How does a small protein grip a surface built from exposed strand backbone, aromatic rings and oily helix faces? Backbone groups need hydrogen-bond partners at the right angle, nonpolar side chains need close cover, and one fold must supply both.

The target is a sugar O-acetyltransferase from Faecalicoccus pleomorphus, possibly just one domain of it, and the binder is a 68-residue minibinder. All structures and binding effects here come from computation, not measurement.

Target sequence: MASFYIPLPTWIITQTFYSSNHTSFNFWIKPPFYCDYGYNIYIDKNVMFNYACVILDVCPVRIGEHTMIGPNTHIYTSCHSLDSNERLLDVEFGKPVTIGKNVWIGGNCTILPEVTIGDNAVIGAGSVVTKDIPNDSIAIGNPARIKQK

Starting binder: MIEVFGAINVDGKGIIPIPAEVADDPEAFREYLLAYKKKIEAAQPDPENAKKAIEVIDEVLKELDEMQ

Here is the predicted structure of the unmutated complex.
């Protein structure tokens, strides 16, 4: 068989090192994806991010297994004070975000700092989640509200 | 803010983001990983997670050397 040198595509090089025995937790990202650091993003196995997601991981973001996150969804852990005088003093703080197992977050959602989304929850597309979402619930809107089954 | 083309999951203890601009050049990827390692060491986000991430980075660097 004749040897033939072909430049490897970028994704093959990345997949080669990703699929080695360095990690046991698979997850999928559809580029583009944006984060501040990476080291504050704790992702269990079988999590998927669709296109154009953003995670500002100034504080920890934890995402449970089998969770799917729709395109253009943003997760924020940093905030500035609501008080105008404190903002002039450059006061900034971070609050973590926790997303449970088997959550489905639709596209174009915004998850604010300090929010916990419970296991098996569904967040409707276009939602702004400002408060905790219980397990097994469906929330939608801006601000997101729990829908009754 | 890092535009991520791919990422290595450190067993649920953080991810190592891989920028698109380095993913197709092993020498640039090596330089990026060395710089990212220094960033983790300086930030010290969680000592045990940082140690694991550094171990993963060092192993990837060894594999890059072996591809020569």
């Amino acid at each position: 068989m004749a040897s033939f040198y072909i430049p490897l595509p970028t994704w093959i090089i990345t997949q080669t090192f990703y699929s080695s025995n360095h990690t046991s937790f698979n997850f999928w990202i559809k580029p583009p994806f944006y984060c501040d650091y990476g080291y504050n993003i704790y992702i269990d196995k079988n999590v998927m991010f669709n296109y154009a997601c953003v995670i500002l991981d100034v504080c920890p973001v934890r995402i449970g297994e089998h969770t799917m996150i729709g395109p253009n969804t943003h997760i924020y852990t940093s905030c500035h004070s609501l008080d105008s005088n404190e903002r002039l003093l450059d006061v900034e703080f971070g609050k973590p975000v926790t997303i449970g197992k088997n959550v489905w977050i639709g596209g174009n959602c915004t998850i604010l700092p300090e929010v916990t989304i419970g296991d098996n929850a569904v967040i409707g597309a276009g939602s702004v989640v400002t408060k905790d979402i219980p397990n097994d619930s469906i929330a939608i809107g801006n601000p997101a509200r729990i829908k009754q089954k | 803010m890092i535009e991520v083309f791919g990422a290595i999951n450190v067993d649920g203890k953080g991810i190592i983001p891989i920028p698109a601009e380095v993913a197709d050049d092993p020498e640039a990827f090596r330089e990026y990983l060395l710089a990212y390692k220094k960033k983790i060491e300086a930030a010290q986000p969680d000592p045990e997670n940082a140690k694991k991430a550094i171990e993963v980075i060092d192993e990837v660097l060894k594999e890059l050397d072996e591809m020569q």

Each step mutates the binder in the best design so far and is compared with that design.

## Step 1: position 36

Y36, in the binder's first helix, hydrogen bonds to the backbone of target Y37. What does Y to I at position 36 do?

Computed binding goes down sharply, and no reliable pose emerges. Isoleucine has neither tyrosine's reach nor its hydroxyl, which probably explains the loss.

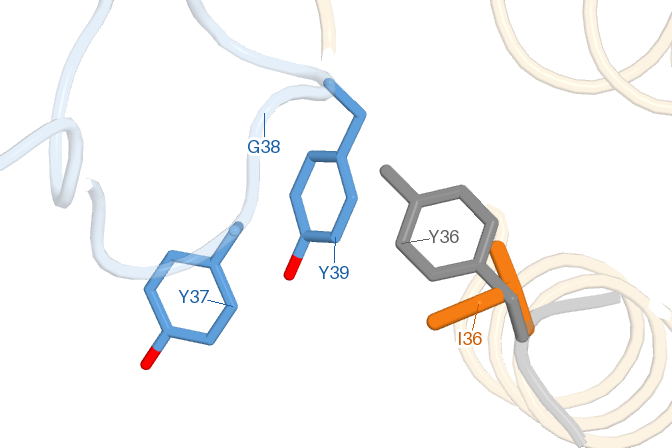
Y to I at position 36, overlaid on the earlier pose near target Y37, G38 and Y39, with the old side chain gray, the new one orange and target residues blue. The close-ups each come from a single predicted structure, whose polar contacts are dashed; the text goes by what most predictions agree on, which may be fewer bonds.

## Step 2: positions 36 and 40

In the same helix, I40 only grazes target Y39. What happens with Y to A at position 36 and I to Y at position 40?

Again computed binding goes far down, leaving the placement uncertain. The mutations are not separated, but a nearby tyrosine apparently cannot replace Y36.

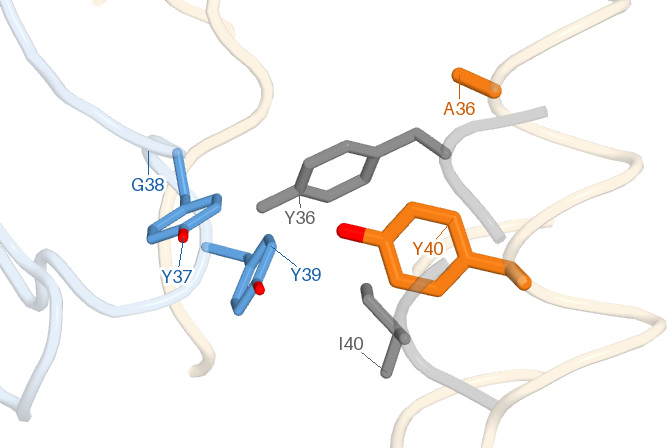
Y to A at position 36 and I to Y at position 40, beside target Y37, G38 and Y39.

## Step 3: positions 12 and 29

Binder loop residue G12 brushes target F25, Y42 and I43, and F29 in the first helix brushes target F17. How do G to A at position 12 and F to V at position 29 fare?

Computed binding goes down. A12 stays marginal, V29 has no lasting contact, and binder D11 loses a hydrogen bond to target S24. A less flexible loop or the missing ring could be responsible.

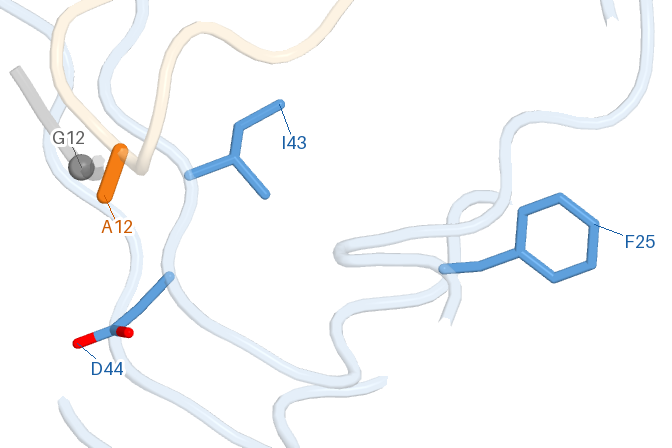
G to A at position 12, near target F25, I43 and D44.

## Step 4: positions 45 and 63

The binder's P45, in a loop, rests against target Y39, and E63, in the second helix, against target F17. What follows from P to L at position 45 and E to T at position 63?

Computed binding goes up, and both mutations are kept. L45 covers target Y39, now joined by binder Y36 and A43, while T63 has no consistent partner in this model. Better burial of that ring may help, as may removing a charge beside target F17; neither mutation is tested alone.

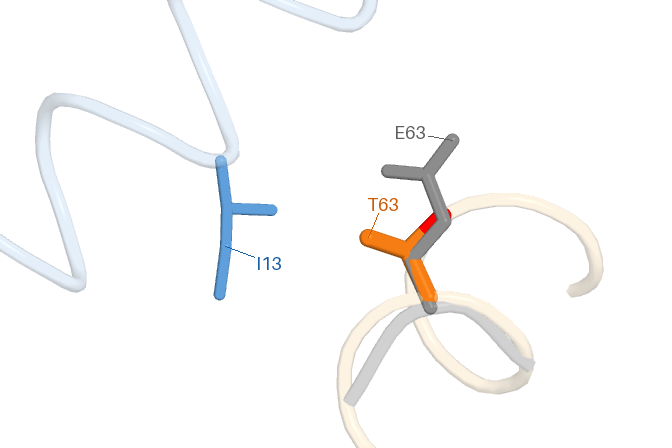
E to T at position 63 near target I13, with the old binder overlaid on the new pose.

## Step 5: positions 13 and 17

On the binder's second strand, K13 skims target Y39 and Y42, and P17 sits against target C35, Y37 and G38. What about K to I at position 13 with P to T at position 17?

There is a large drop in computed binding, and no dependable pose. Losing proline's compact, rigid ring is a plausible cause, though position 13 may contribute.

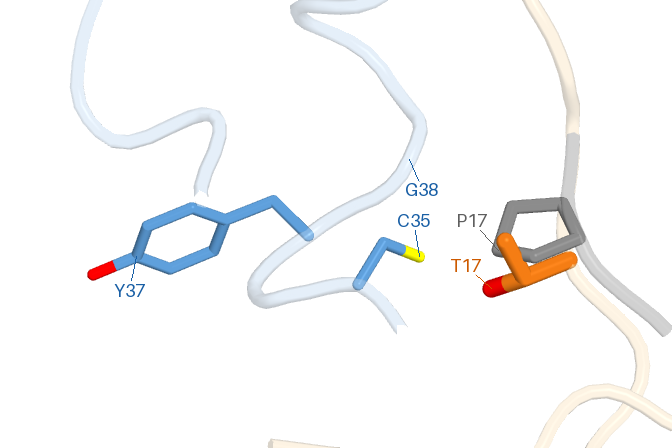
P to T at position 17, beside target C35, Y37 and G38.

## Step 6: position 40

Binder I40 lies at the edge of target Y39. What is the effect of I to V at position 40?

Computed binding holds about level, and the mutation is not kept. Valine makes the same faint contact, so the missing carbon probably contributes little.

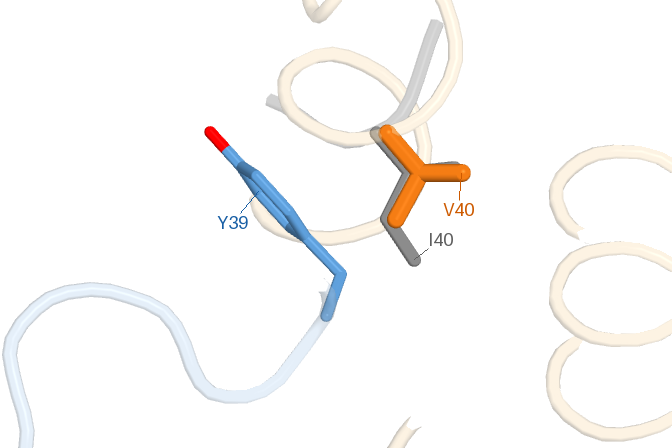
I to V at position 40, next to target Y39.

## Step 7: positions 9 and 64

N9, on the binder's first strand, hydrogen bonds to the backbone of target F25 and I43 and leans on target F27. L64, in the second helix, has no regular contact. How do N to Y at position 9 and L to W at position 64 affect binding?

Computed binding goes down steeply, with no trustworthy pose. Tyrosine probably cannot reproduce the small amide's backbone bonds, but the bulky tryptophan may also interfere.

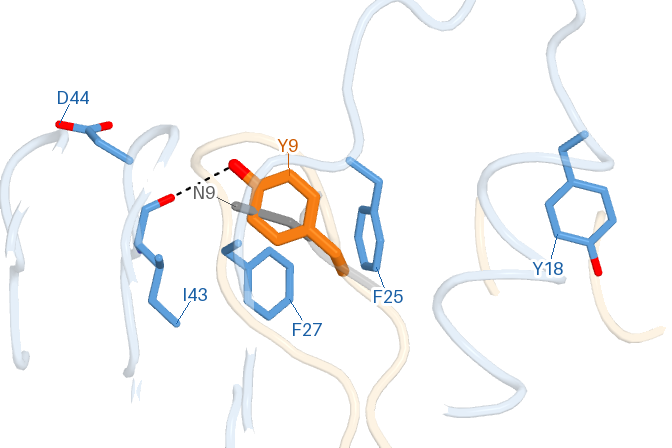
N to Y at position 9, among target Y18, F25, F27, I43 and D44.

## Step 8: positions 24 and 40

Binder loop residue D24 has no stable partner, and I40 grazes target Y39. What comes of D to E at position 24 with I to V at position 40?

Computed binding is essentially unchanged, and neither is kept. E24 just reaches target P7, P9 and T10, and V40 remains peripheral, so both conservative changes seem to add little.

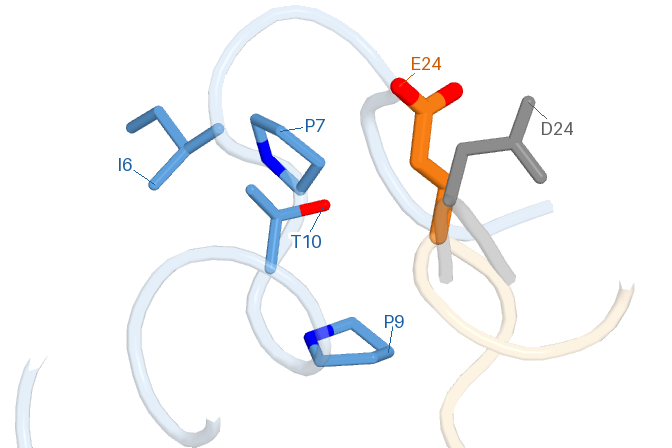
D to E at position 24, near target I6, P7, P9 and T10.

## Step 9: position 6

G6, on the binder's first strand, makes no sustained contact with the target. What does G to Q at position 6 bring?

Computed binding goes up, and Q6 joins the best design so far. It hydrogen bonds to both the backbone and side chain of target T10 and nestles against target T10 and I13. Glutamine seems long enough to bridge a gap and polar enough to satisfy the groups across it.

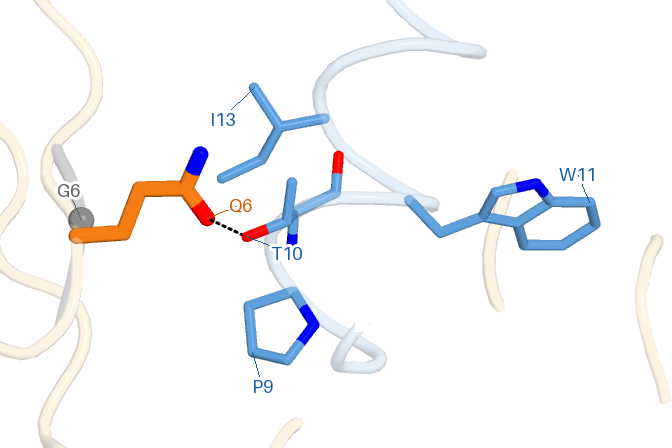
G to Q at position 6, beside target P9, T10, W11 and I13.

## Step 10: positions 11 and 43

Binder D11, in a loop, now only brushes target S24, while A43 in the first helix lies against target Y39. How do D to N at position 11 and A to T at position 43 turn out?

Down goes computed binding, by a wide margin. The pose shifts, T43 merely skims target Y37 and Y39, and binder N9, I15 and Y36 each lose a hydrogen bond to target backbone. Crowding by the branched threonine is possible, though N11 could share the blame.

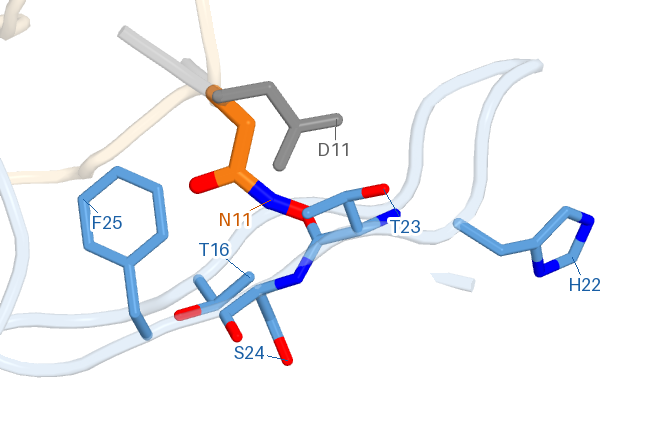
D to N at position 11, near target T16, H22, T23, S24 and F25.

## Step 11: position 9

Binder N9 touches target F27 and hydrogen bonds to the backbone of target I43. What happens with N to P at position 9?

Computed binding goes down a long way. Proline contacts target F25 and F27, but that hydrogen bond is gone. Like tyrosine, it lacks the side-chain amide this spot seems to need, and it may also distort the strand.

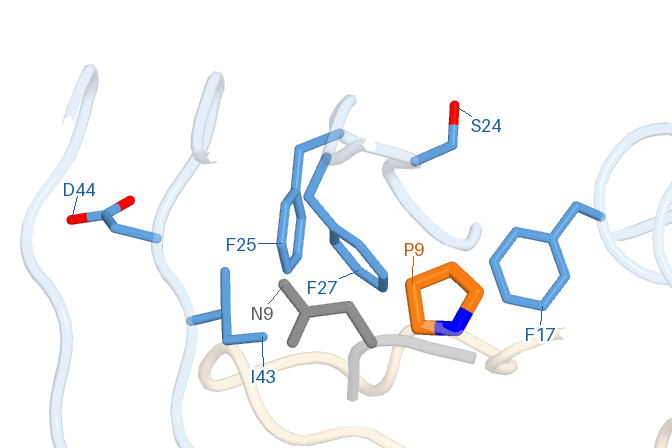
N to P at position 9, among target F17, S24, F25, F27, I43 and D44.

## Step 12: position 60

V60, in the binder's second helix, lightly touches target I12, T16 and F17. What does V to A at position 60 change?

Computed binding hardly moves, so valine stays. Alanine settles against target T16 and F17, and a closer approach may offset its smaller surface.

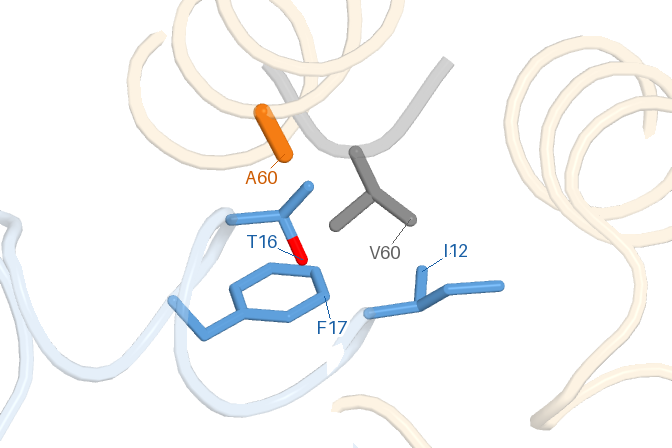
V to A at position 60, facing target I12, T16 and F17.

## Step 13: position 43

Binder A43 sits against target Y39. What results from A to I at position 43?

The step sends computed binding sharply down. The binder shifts, its I43 meets target Y37 instead, its L45 leaves target Y39, and its N9 loses the bond to target I43. Threonine here also accompanies a shift, suggesting too little room for a branched side chain.

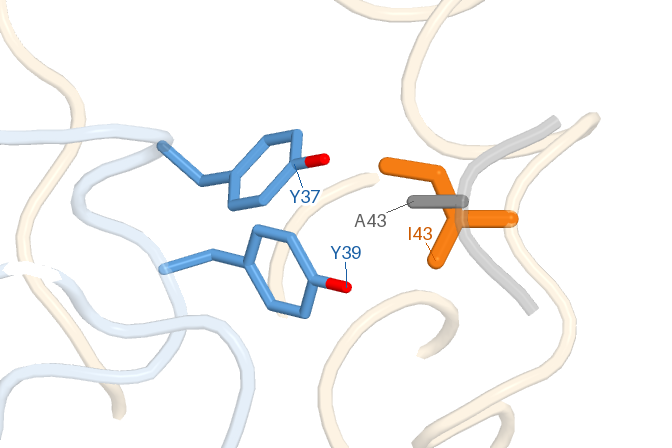
A to I at position 43 near target Y37 and Y39, with the old binder overlaid on the new pose.

## Step 14: positions 2 and 23

I2 on the binder's first strand pairs backbone to backbone with target C35, as loop residue A23 does with target L8. How do I to W at position 2 and A to S at position 23 fare?

Computed binding goes down. W2 keeps its pairing, but S23 only brushes target L8 and P9. The lost backbone bond may be the cost, though either mutation could be behind it.

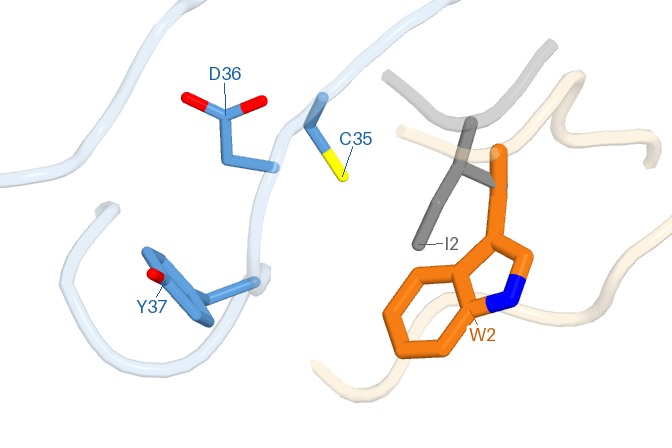
I to W at position 2, beside target C35, D36 and Y37.

## Step 15: position 7

A7, on the binder's first strand, rests on target F27. What does A to Y at position 7 do?

With tyrosine, computed binding goes down. It touches target F27 and I29 and hydrogen bonds to their backbone, but binder N9 and I15 lose their bonds to target I43 and I41. The large ring seems to gain local contacts at the expense of existing strand contacts.

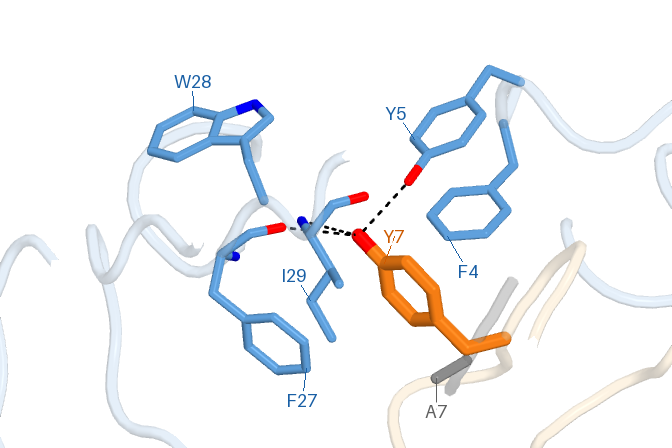
A to Y at position 7, among target F4, Y5, F27, W28 and I29.

## Step 16: positions 6 and 13

Binder Q6 hydrogen bonds to target T10, and K13 skims target Y39 and Y42. What follows from Q to W at position 6 and K to M at position 13?

Computed binding goes far down. In a shifted pose, W6 lies against target I12 without the bonds to target T10, and M13 stays marginal. Losing glutamine's bonds is the likelier cause, although the mutations are not separated.

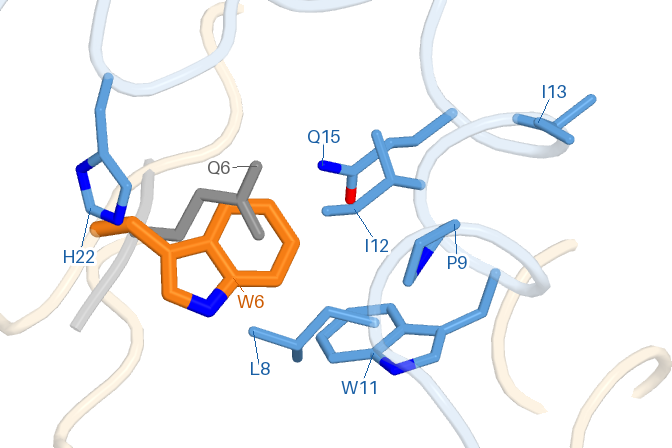
Q to W at position 6, near target L8, P9, W11, I12, I13, Q15 and H22.

## Step 17: positions 14 and 56

G14, on the binder's second strand, lies lightly along target G38, Y39, I41 and Y42, and V56 in the second helix contacts target F17. What about G to Q at position 14 with V to L at position 56?

The result is a steep fall in computed binding. Q14 bonds to the backbone of target Y39 and touches target Y42, but the pose moves, L56 has no lasting contact, and binder N9 and I15 lose bonds to target I43 and G38. Either larger side chain may push the binder out of place.

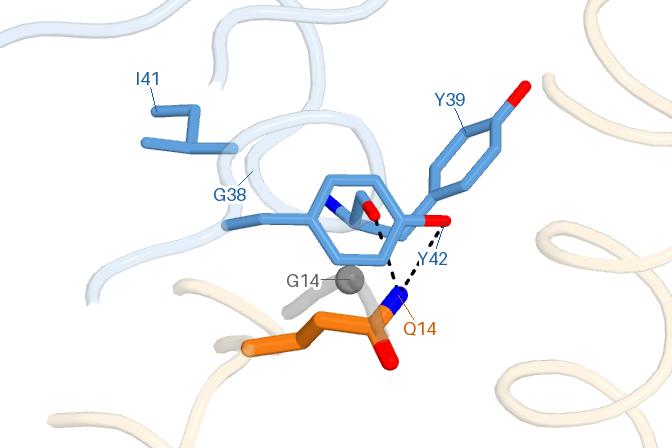
G to Q at position 14, beside target G38, Y39, I41 and Y42.

## What this target wants

The best design overall comes from step 9 and carries G to Q at position 6, P to L at position 45 and E to T at position 63. Its computed binding is far above the starting design's, and its interface is confidently predicted.

Final binder: MIEVFQAINVDGKGIIPIPAEVADDPEAFREYLLAYKKKIEAAQLDPENAKKAIEVIDEVLKTLDEMQ

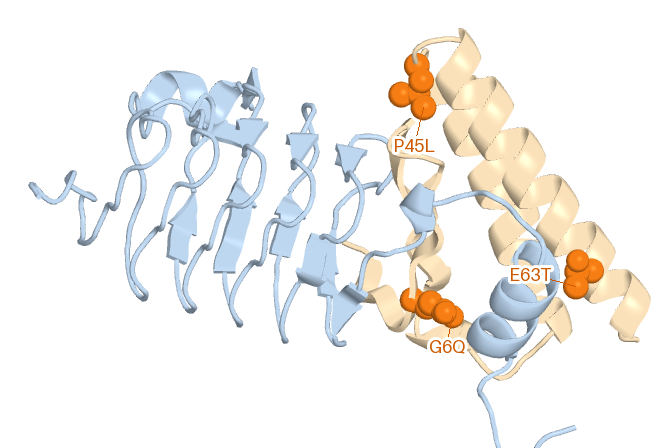
The final complex, with the target pale blue, the binder pale orange and the side chains that differ from the start as orange spheres.

The predictions favor a binder that pairs with the target's backbone: binder I2, V4, I15 and A23 bond to target C35, F33, G38 and I41, and L8, respectively. Polar side chains add anchors, with glutamine at position 6 reaching target T10, asparagine at 9 reaching target I43, and tyrosine at 36 reaching target Y37 and Y39.

Nonpolar cover completes the modelled interface. Binder A43 and L45 lie on target Y39, and P17 on target C35 and G38. The second helix meets target W11, I12 and F17, and in the final model its T63 hydrogen bonds to target T16. Positions 40 and 60 tolerate smaller side chains.

The predictions argue against replacing the polar anchors or enlarging the alanines at positions 7 and 43, and less conclusively against replacing G14 or P17. New contacts are not favored when they displace existing bonds to the target's backbone.